The target is TERMINAL FLOWER 1 from Acorus, a member of a protein family that regulates flowering. The site is a stretch of exposed beta strands and their neighboring loops, with a short helix near the N-terminus alongside. Every structure and binding effect described here is computed rather than measured.

Target sequence: MPPRANPLVRGRVIGDVLDDFVPTVNMMVEYNKMVSNGRTFSPSLVSYRPDVLVEGSAKDYFTLVMTDPDSPGQGEHLHWMVTNIPSISVVLPREELVPYEAPNPTDGGTHRFVFVLFSQKGQMVQEVSSTSRDGFSTRRFAAANELGDPVAAVYFICEEEEEKKKKKAFNQCCMQ

Starting minibinder, 64 residues: KLSKEDQLDQNYDRAAHGAMFYDLLSGMLKKSSSKEERVVIKRKLRIVKDSYDEAMAAINKLEA

Modelled complex:
């Protein structure tokens, strides 16, 4: 049964972050609520790293990248990177190549947060200090590390919490 | 802003994704012999079921 329209195209994740690809691995991301394409999460719900389940070949290792293509400036803002994820595991490795940085959009805009999964050709050597969060390119990173096409991707949307918006609106009104 | 059709597409995708992971996690639970692993899997099954139920409720509301 073919799916309805491709949600990664509808969300412009294909285009802004990735070229078109064929998903070959099942990936579930959850913050005690399941991440689904286009779902809105409050910053408080995503303040800690999520659980990620990967179902692929038992011999494979995976690289997970989380980026914000809507961050001010050039390119993407890298929020999280985990390498050497084993297949068929309900527990992620504790070591992160780039530690989780919680979404915190304060510009009043709507930000996409994109998880991209790549299959590794073997275990990767960690080069922690060589990766910058700002000006990140998922495409260039994948090419530089010979990761090939993505095997899975999902995104959510996050914007400033409603309570903070009300406080800013009140302050602006009172400080005219 | 998403149209009604785009919201329906989003929720049908969410429901299909949820059903698929429910089947995956159910199979993993049947094969698991670790009490700690089974607790984690059962928590994920609840999360997936909640996501599926939310998507179906949204579909019913949009199509009412």
């Amino acid at each position: 049964m073919p799916p309805r329209a491709n949600p990664l195209v509808r969300g412009r994740v294909i285009g802004d972050v990735l070229d078109d690809f064929v998903p070959t691995v099942n990936m579930m991301v959850e913050y005690n609520k399941m991440v689904s394409n286009g779902r809105t999460f409050s910053p408080s719900l995503v303040s800690y790293r999520p659980d990620v389940l990967v179902e692929g070949s038992a011999k494979d290792y995976f690289t997970l990248v989380m980026t914000d293509p809507d961050s001010p400036g050039q390119g993407e803002h890298l929020h999280w990177m985990v390498t050497n994820i084993p297949s068929i595991s309900v527990v992620l490795p504790r070591e992160e190549l780039v530690p989780y940085e919680a979404p915190n959009p304060t510009d009043g805009g709507t930000h996409r947060f994109v998880f991209v999964l790549f299959s590794q050709k073997g275990q990767m050597v960690q080069e922690v200090s060589s990766t910058s969060r700002d000006g990140f390119s998922t495409r260039r990173f994948a090419a530089a590390n010979e990761l090939g096409d993505p095997v899975a991707a999902v995104y959510f949307i996050c914007e400033e919490e409603e309570e903070k918006k009300k406080k800013k609106a009140f302050n602006q009104c009172c400080m005219q | 802003k998403l149209s009604k059709e785009d919201q329906l597409d989003q929720n049908y995708d969410r429901a299909a994704h949820g059903a698929m992971f429910y089947d995956l996690l159910s199979g993993m639970l049947k094969k698991s012999s670790s009490k700690e692993e089974r607790v984690v899997i059962k928590r994920k099954l609840r999360i997936v079921k909640d996501s599926y139920d939310e998507a179906m409720a949204a579909i019913n509301k949009l199509e009412a």

The site offers nonpolar side chains at target Met28, Met34 and Leu53, acids at Glu30, Asp51 and Glu55, and positive charge at Arg4, Arg10 and Arg39. The binder meets it with two helices. Each design makes changes to the incumbent, the best binder so far, and is judged against it.

The first design makes Val48Met and Ser51Arg in the second helix, where valine rests on target Met28 and serine on target Met34. Predicted binding is far weaker, and the changes are dropped. No reliable bound arrangement emerges, so crowding by the longer side chains is only a guess.

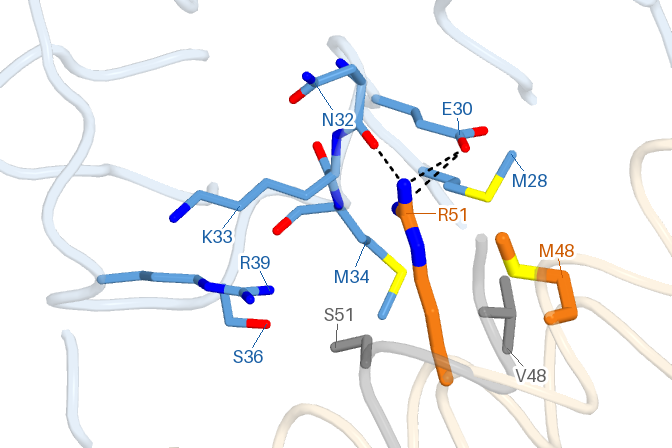
Ser51Arg and Val48Met, with old side chains in gray, new ones in orange and target residues, including Met28 and Met34, in blue. These views use one predicted model apiece and draw its polar contacts as dashes; only those that persist from model to model count as bonds in the text.

Val48Leu and Ser51Ala alter the same two methionine contacts. Predicted binding is about the same, so the start remains the incumbent. Leucine reaches both target methionines and alanine keeps Met34, but contacts with target Arg4 are lost elsewhere, perhaps offsetting any gain.

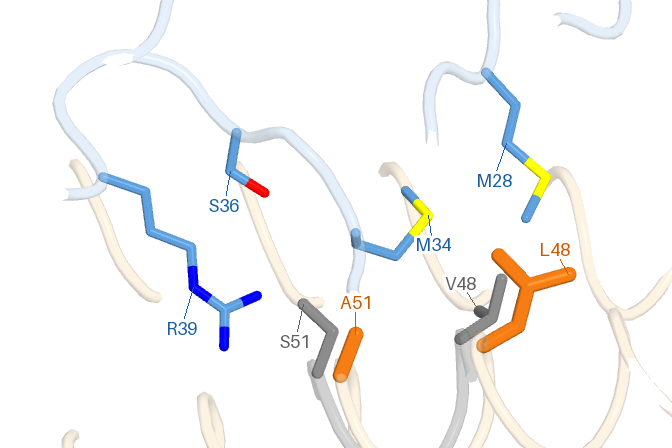
Val48Leu and Ser51Ala beside target Met28 and Met34.

Leu2Tyr changes a loop residue that grazes target Arg10, while Gln10Glu replaces a first-helix residue hydrogen bonded to the backbone of target Asn37. The pair leaves predicted binding level and is not kept. Tyrosine lies against target Arg10 and glutamate forms a salt bridge with it, apparently an even trade for the hydrogen bond.

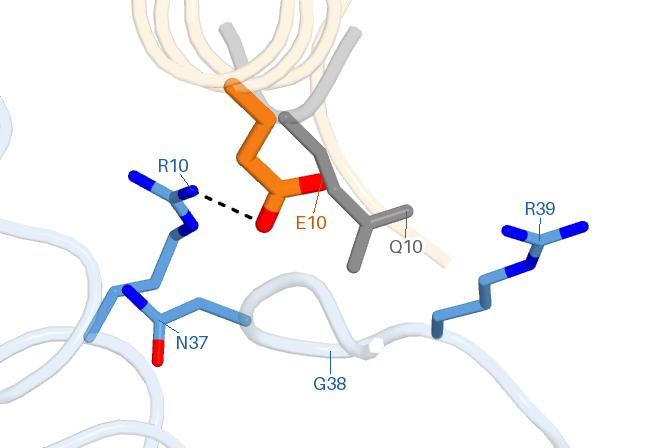
Gln10Glu with target Arg10 and Asn37.

Gln10Trp replaces that same glutamine, and Lys44Arg changes a second-helix lysine that pairs with target Glu30 and Asp51 and touches Val90. Predicted binding is weaker, so the incumbent stays. Tryptophan meets target Pro7, Asn37 and Tyr155 without the backbone bond, arginine keeps only Asp51, and binder Val40 loses target Val90. Disruption around the acids is a plausible cause, though either change could be responsible.

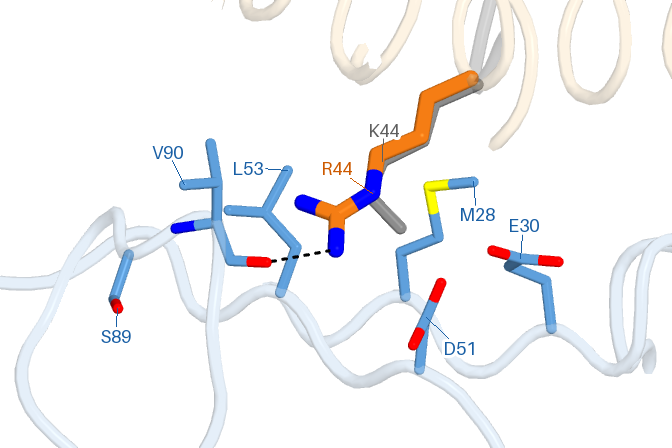
Lys44Arg among target Glu30, Asp51 and Val90.

In the first helix, Leu8Lys and Leu24Trp replace leucines that respectively skim target Arg4 and lean on target Glu55. There is little difference in predicted binding, and neither is retained. Lysine finds no lasting partner, while tryptophan covers target Leu53, Val54 and Glu55. That added surface may be canceled as binder Leu25 loses target Leu53 and binder Asp9 loses its salt bridge to target Arg4.

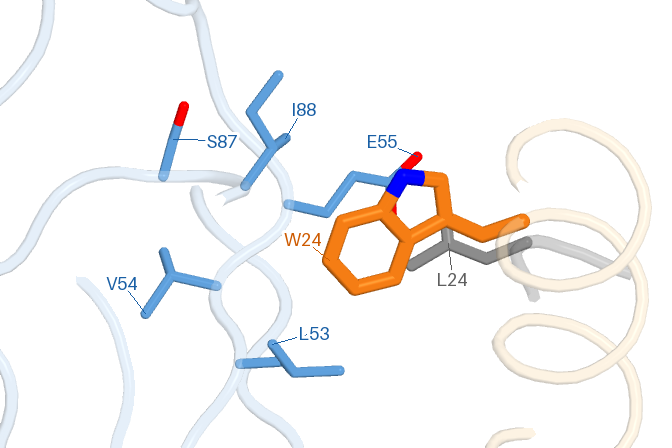
Leu24Trp against target Leu53, Val54 and Glu55.

Leu8Lys appears again with Glu54Ser, which removes a second-helix salt bridge to target Arg39. Predicted binding holds steady, leaving the incumbent in place. Neither new residue engages the target consistently. The bridge may be worth little, or a new one between binder Asp9 and target Arg10 may compensate.

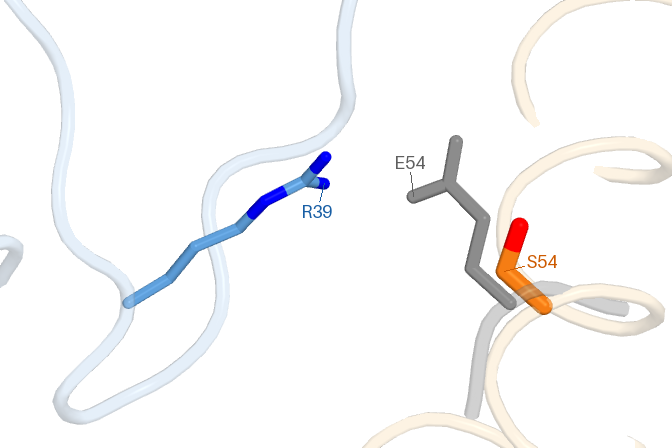
Glu54Ser near target Arg39.

Asp6Ala changes a first-helix residue lying against target Arg10, and Ser51Ala changes the serine on target Met34. Predicted binding is stronger, and this design becomes the incumbent. Both alanines keep those contacts, while binder Asp9 pairs with target Arg10 and binder Lys44 reaches target Met28. Alanine favors helices and suits a methionine neighbor, which may help. Neither change is isolated, however, and Ser51Ala brings no net gain alongside Val48Leu.

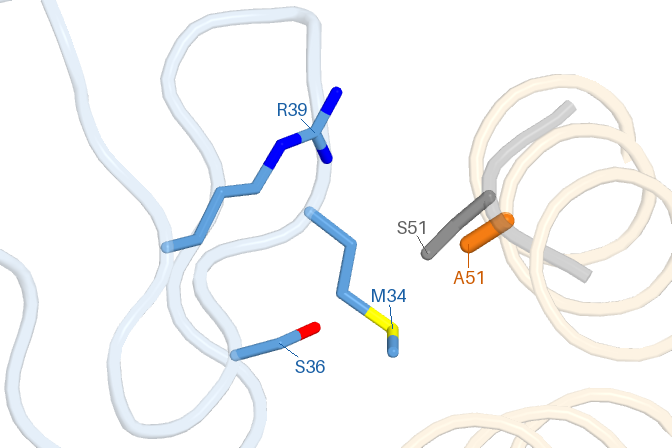
Ser51Ala with target Met34, Ser36 and Arg39.

Leu24Lys replaces the leucine on target Glu55, and Ile47Lys replaces a second-helix residue nestled among target Glu30, Asn32, Lys33 and Met34. The result is far weaker predicted binding, and both are discarded. The lysines form salt bridges to target Glu55 and Glu30 respectively, but position 47 gives up its loop contacts and binder Arg43 loses its bridges to target Glu30 and Asp51. The likely inference is that Lys47 sacrifices nonpolar packing and competes for an acid that already has partners.

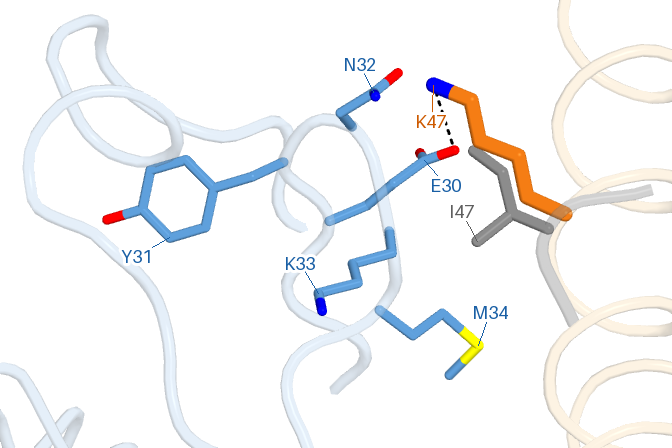
Ile47Lys beside target Glu30, Asn32, Lys33 and Met34.

Arg14Met and Met20Leu both fall in the first helix. The arginine touches target Ser36 and sits close to the like charge of target Arg39, while the methionine contacts target Asn26. With stronger predicted binding, both changes carry forward. Met14 lies against Ser36 and Arg39, Leu20 keeps Asn26, and binder Gln10 and Val48 gain packing with target Gly38 and Met34 respectively. Relief of charge repulsion is the likeliest explanation, although the changes are not tested separately.

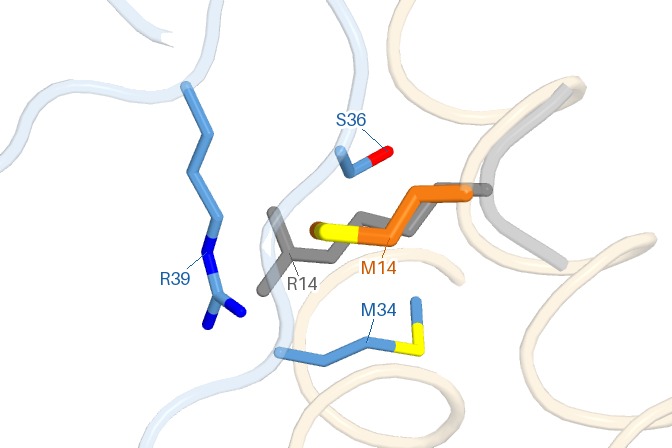
Arg14Met with target Met34, Ser36 and Arg39.

His17Gln and Gly18Ala change first-helix neighbors that only brush target Met34. Predicted binding is essentially unchanged, and the incumbent stands. Glutamine stays marginal. Alanine settles against Met34 as binder Val48 loses it, suggesting that one contact simply replaces another.

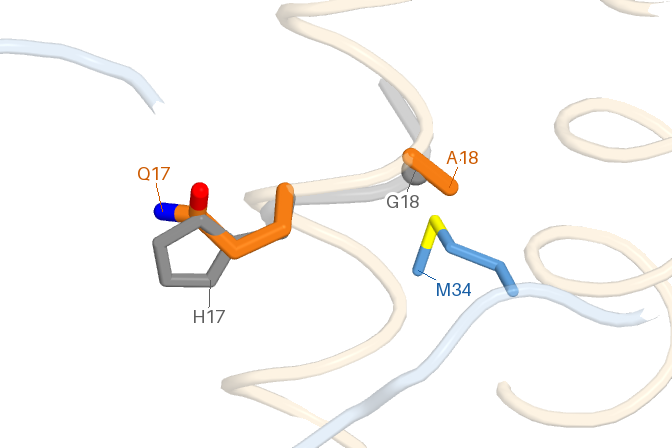
His17Gln and Gly18Ala next to target Met34.

Leu8Met alters the faint contact with target Arg4, and Leu24Asn replaces a leucine now resting on target Leu53 and Glu55. Neither is adopted, as predicted binding stays similar. Methionine remains peripheral, while asparagine hydrogen bonds to Glu55, which may make up for losing Leu53.

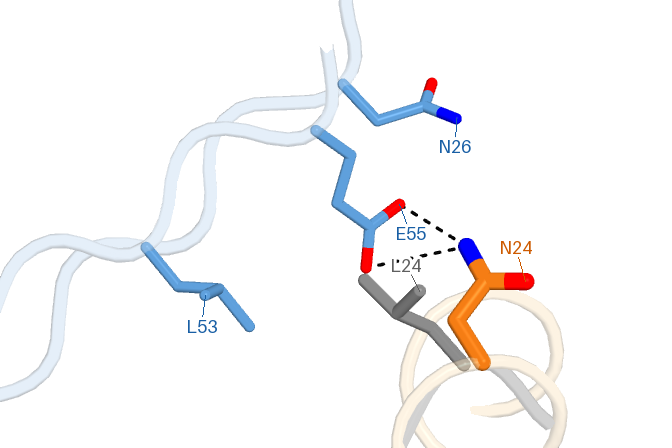
Leu24Asn near target Asn26, Leu53 and Glu55.

Leu20His changes the leucine on target Asn26, and Leu24Ala shortens the one on target Leu53 and Glu55. Predicted binding is comparable, so the leucines stay. Histidine hydrogen bonds to Asn26 and Glu55, while alanine hardly reaches Glu55. The new bonds, with another from binder His17 to the backbone of target Met27, may balance the lost packing.

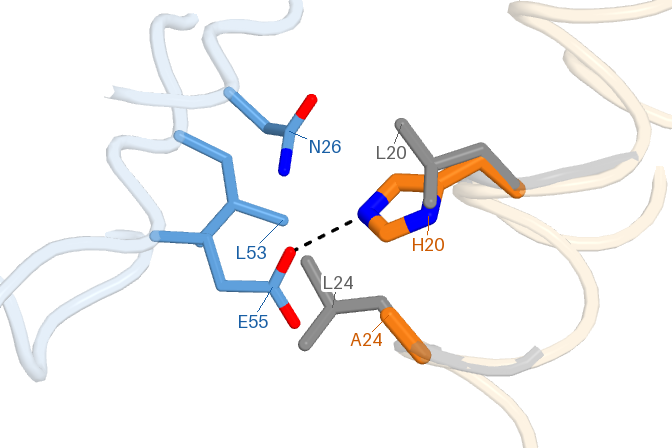
Leu20His and Leu24Ala facing target Asn26, Leu53 and Glu55.

Ala6Asp restores the original residue beside target Arg10, together with Gly18Ala at the edge of target Met34. Predicted binding scarcely moves, and the design is set aside. Aspartate keeps the Arg10 contact, and Ala18 again gains Met34 as binder Val48 loses it. Alanine at position 6 therefore seems dispensable in this setting.

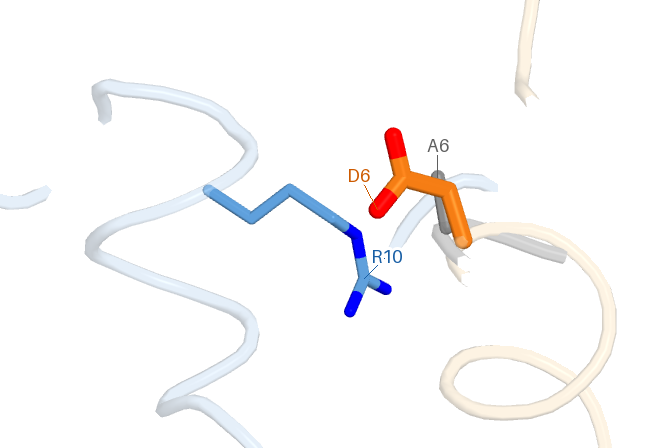
Ala6Asp beside target Arg10.

Leu20Thr alters the contact with target Asn26, and Phe21Leu removes a first-helix ring spanning target Asn26, Met27 and Met28. The incumbent remains, with predicted binding about equal. Threonine only grazes Asn26, and leucine holds just Met28. Contacts gained by binder His17 and Ile47 along the same target strand may cover the loss.

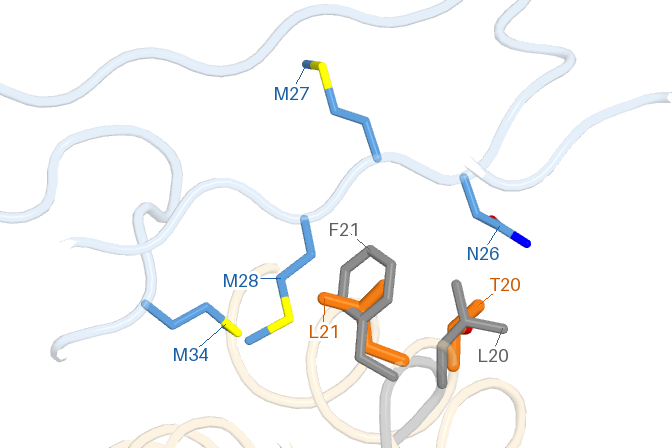
Phe21Leu and Leu20Thr along target Asn26, Met27 and Met28.

Gln10Leu replaces a glutamine now bonded to the backbone of target Gly38, while Phe21Met replaces the ring on target Asn26 through Met28. No clear shift in predicted binding follows, and neither is kept. Leucine touches target Asn37, and methionine lies on target Met28 and Leu53. A flexible nonpolar chain appears able to stand in for the ring.

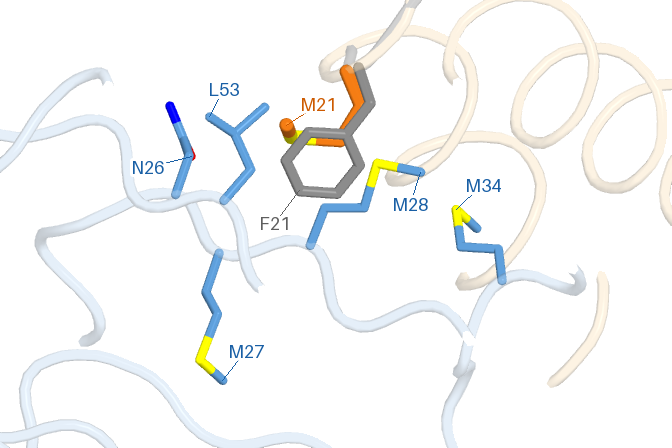
Phe21Met with target Asn26, Met28 and Leu53.

Gln10Arg changes that Gly38 partner, and Arg43Lys changes a second-helix arginine that bridges to target Glu30 and Asp51 and hydrogen bonds to target Asn32. Predicted binding is much the same, and the incumbent holds. The new arginine preserves the backbone bond, while lysine keeps only Asn32. The lost bridges seem to cost little, perhaps because binder Lys44 still serves both acids.

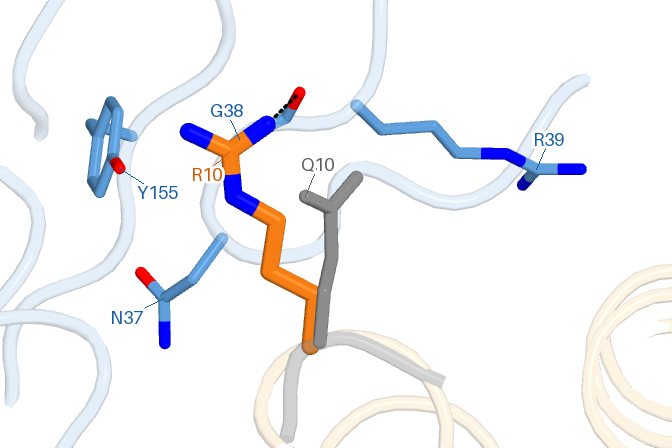
Gln10Arg near target Asn37, Gly38 and Arg39.

Ser3Asn changes a loop residue in slight contact with target Arg10, and Ala6Asp changes the alanine resting on that arginine. This leaves predicted binding about where it was, and neither change is taken up. Asparagine makes no stable contact. Aspartate adds a salt bridge to Arg10, possibly too exposed to water to matter much.

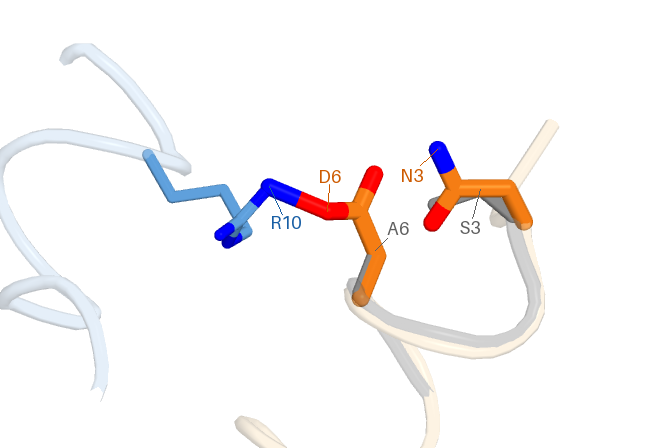
Ala6Asp and Ser3Asn around target Arg10.

The best design overall carries Asp6Ala, Arg14Met, Met20Leu and Ser51Ala. Its predicted binding is far stronger than that of the start, and its interface is modelled with confidence.

Final sequence: KLSKEAQLDQNYDMAAHGALFYDLLSGMLKKSSSKEERVVIKRKLRIVKDAYDEAMAAINKLEA

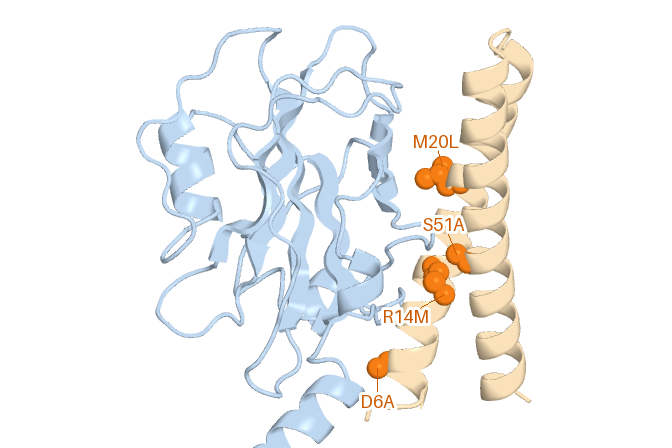
The whole final complex, with the target in pale blue, the binder in pale orange and side chains that differ from the start as orange spheres.

The predictions favor a binder that covers target Met28, Met34 and their surroundings with nonpolar side chains: isoleucine at binder position 47, valine or leucine at 48, a small residue such as alanine at 51, and phenylalanine, leucine or methionine at 21. Beside this patch, they favor keeping binder Lys44 against target Glu30 and Asp51, supported by arginine or lysine at 43. An uncharged residue such as methionine appears to suit binder position 14, near target Arg39, while binder Asp9 complements target Arg4 and Arg10. Binder positions 6, 8, 10, 20, 24 and 54 each tolerate alternatives, and extra surface salt bridges bring no dependable gain in predicted binding. The combinations to avoid, each tested only as a pair, are long side chains at 48 and 51, tryptophan at 10 with arginine at 44, and lysines at 24 and 47, where the charge at 47 is the likelier liability.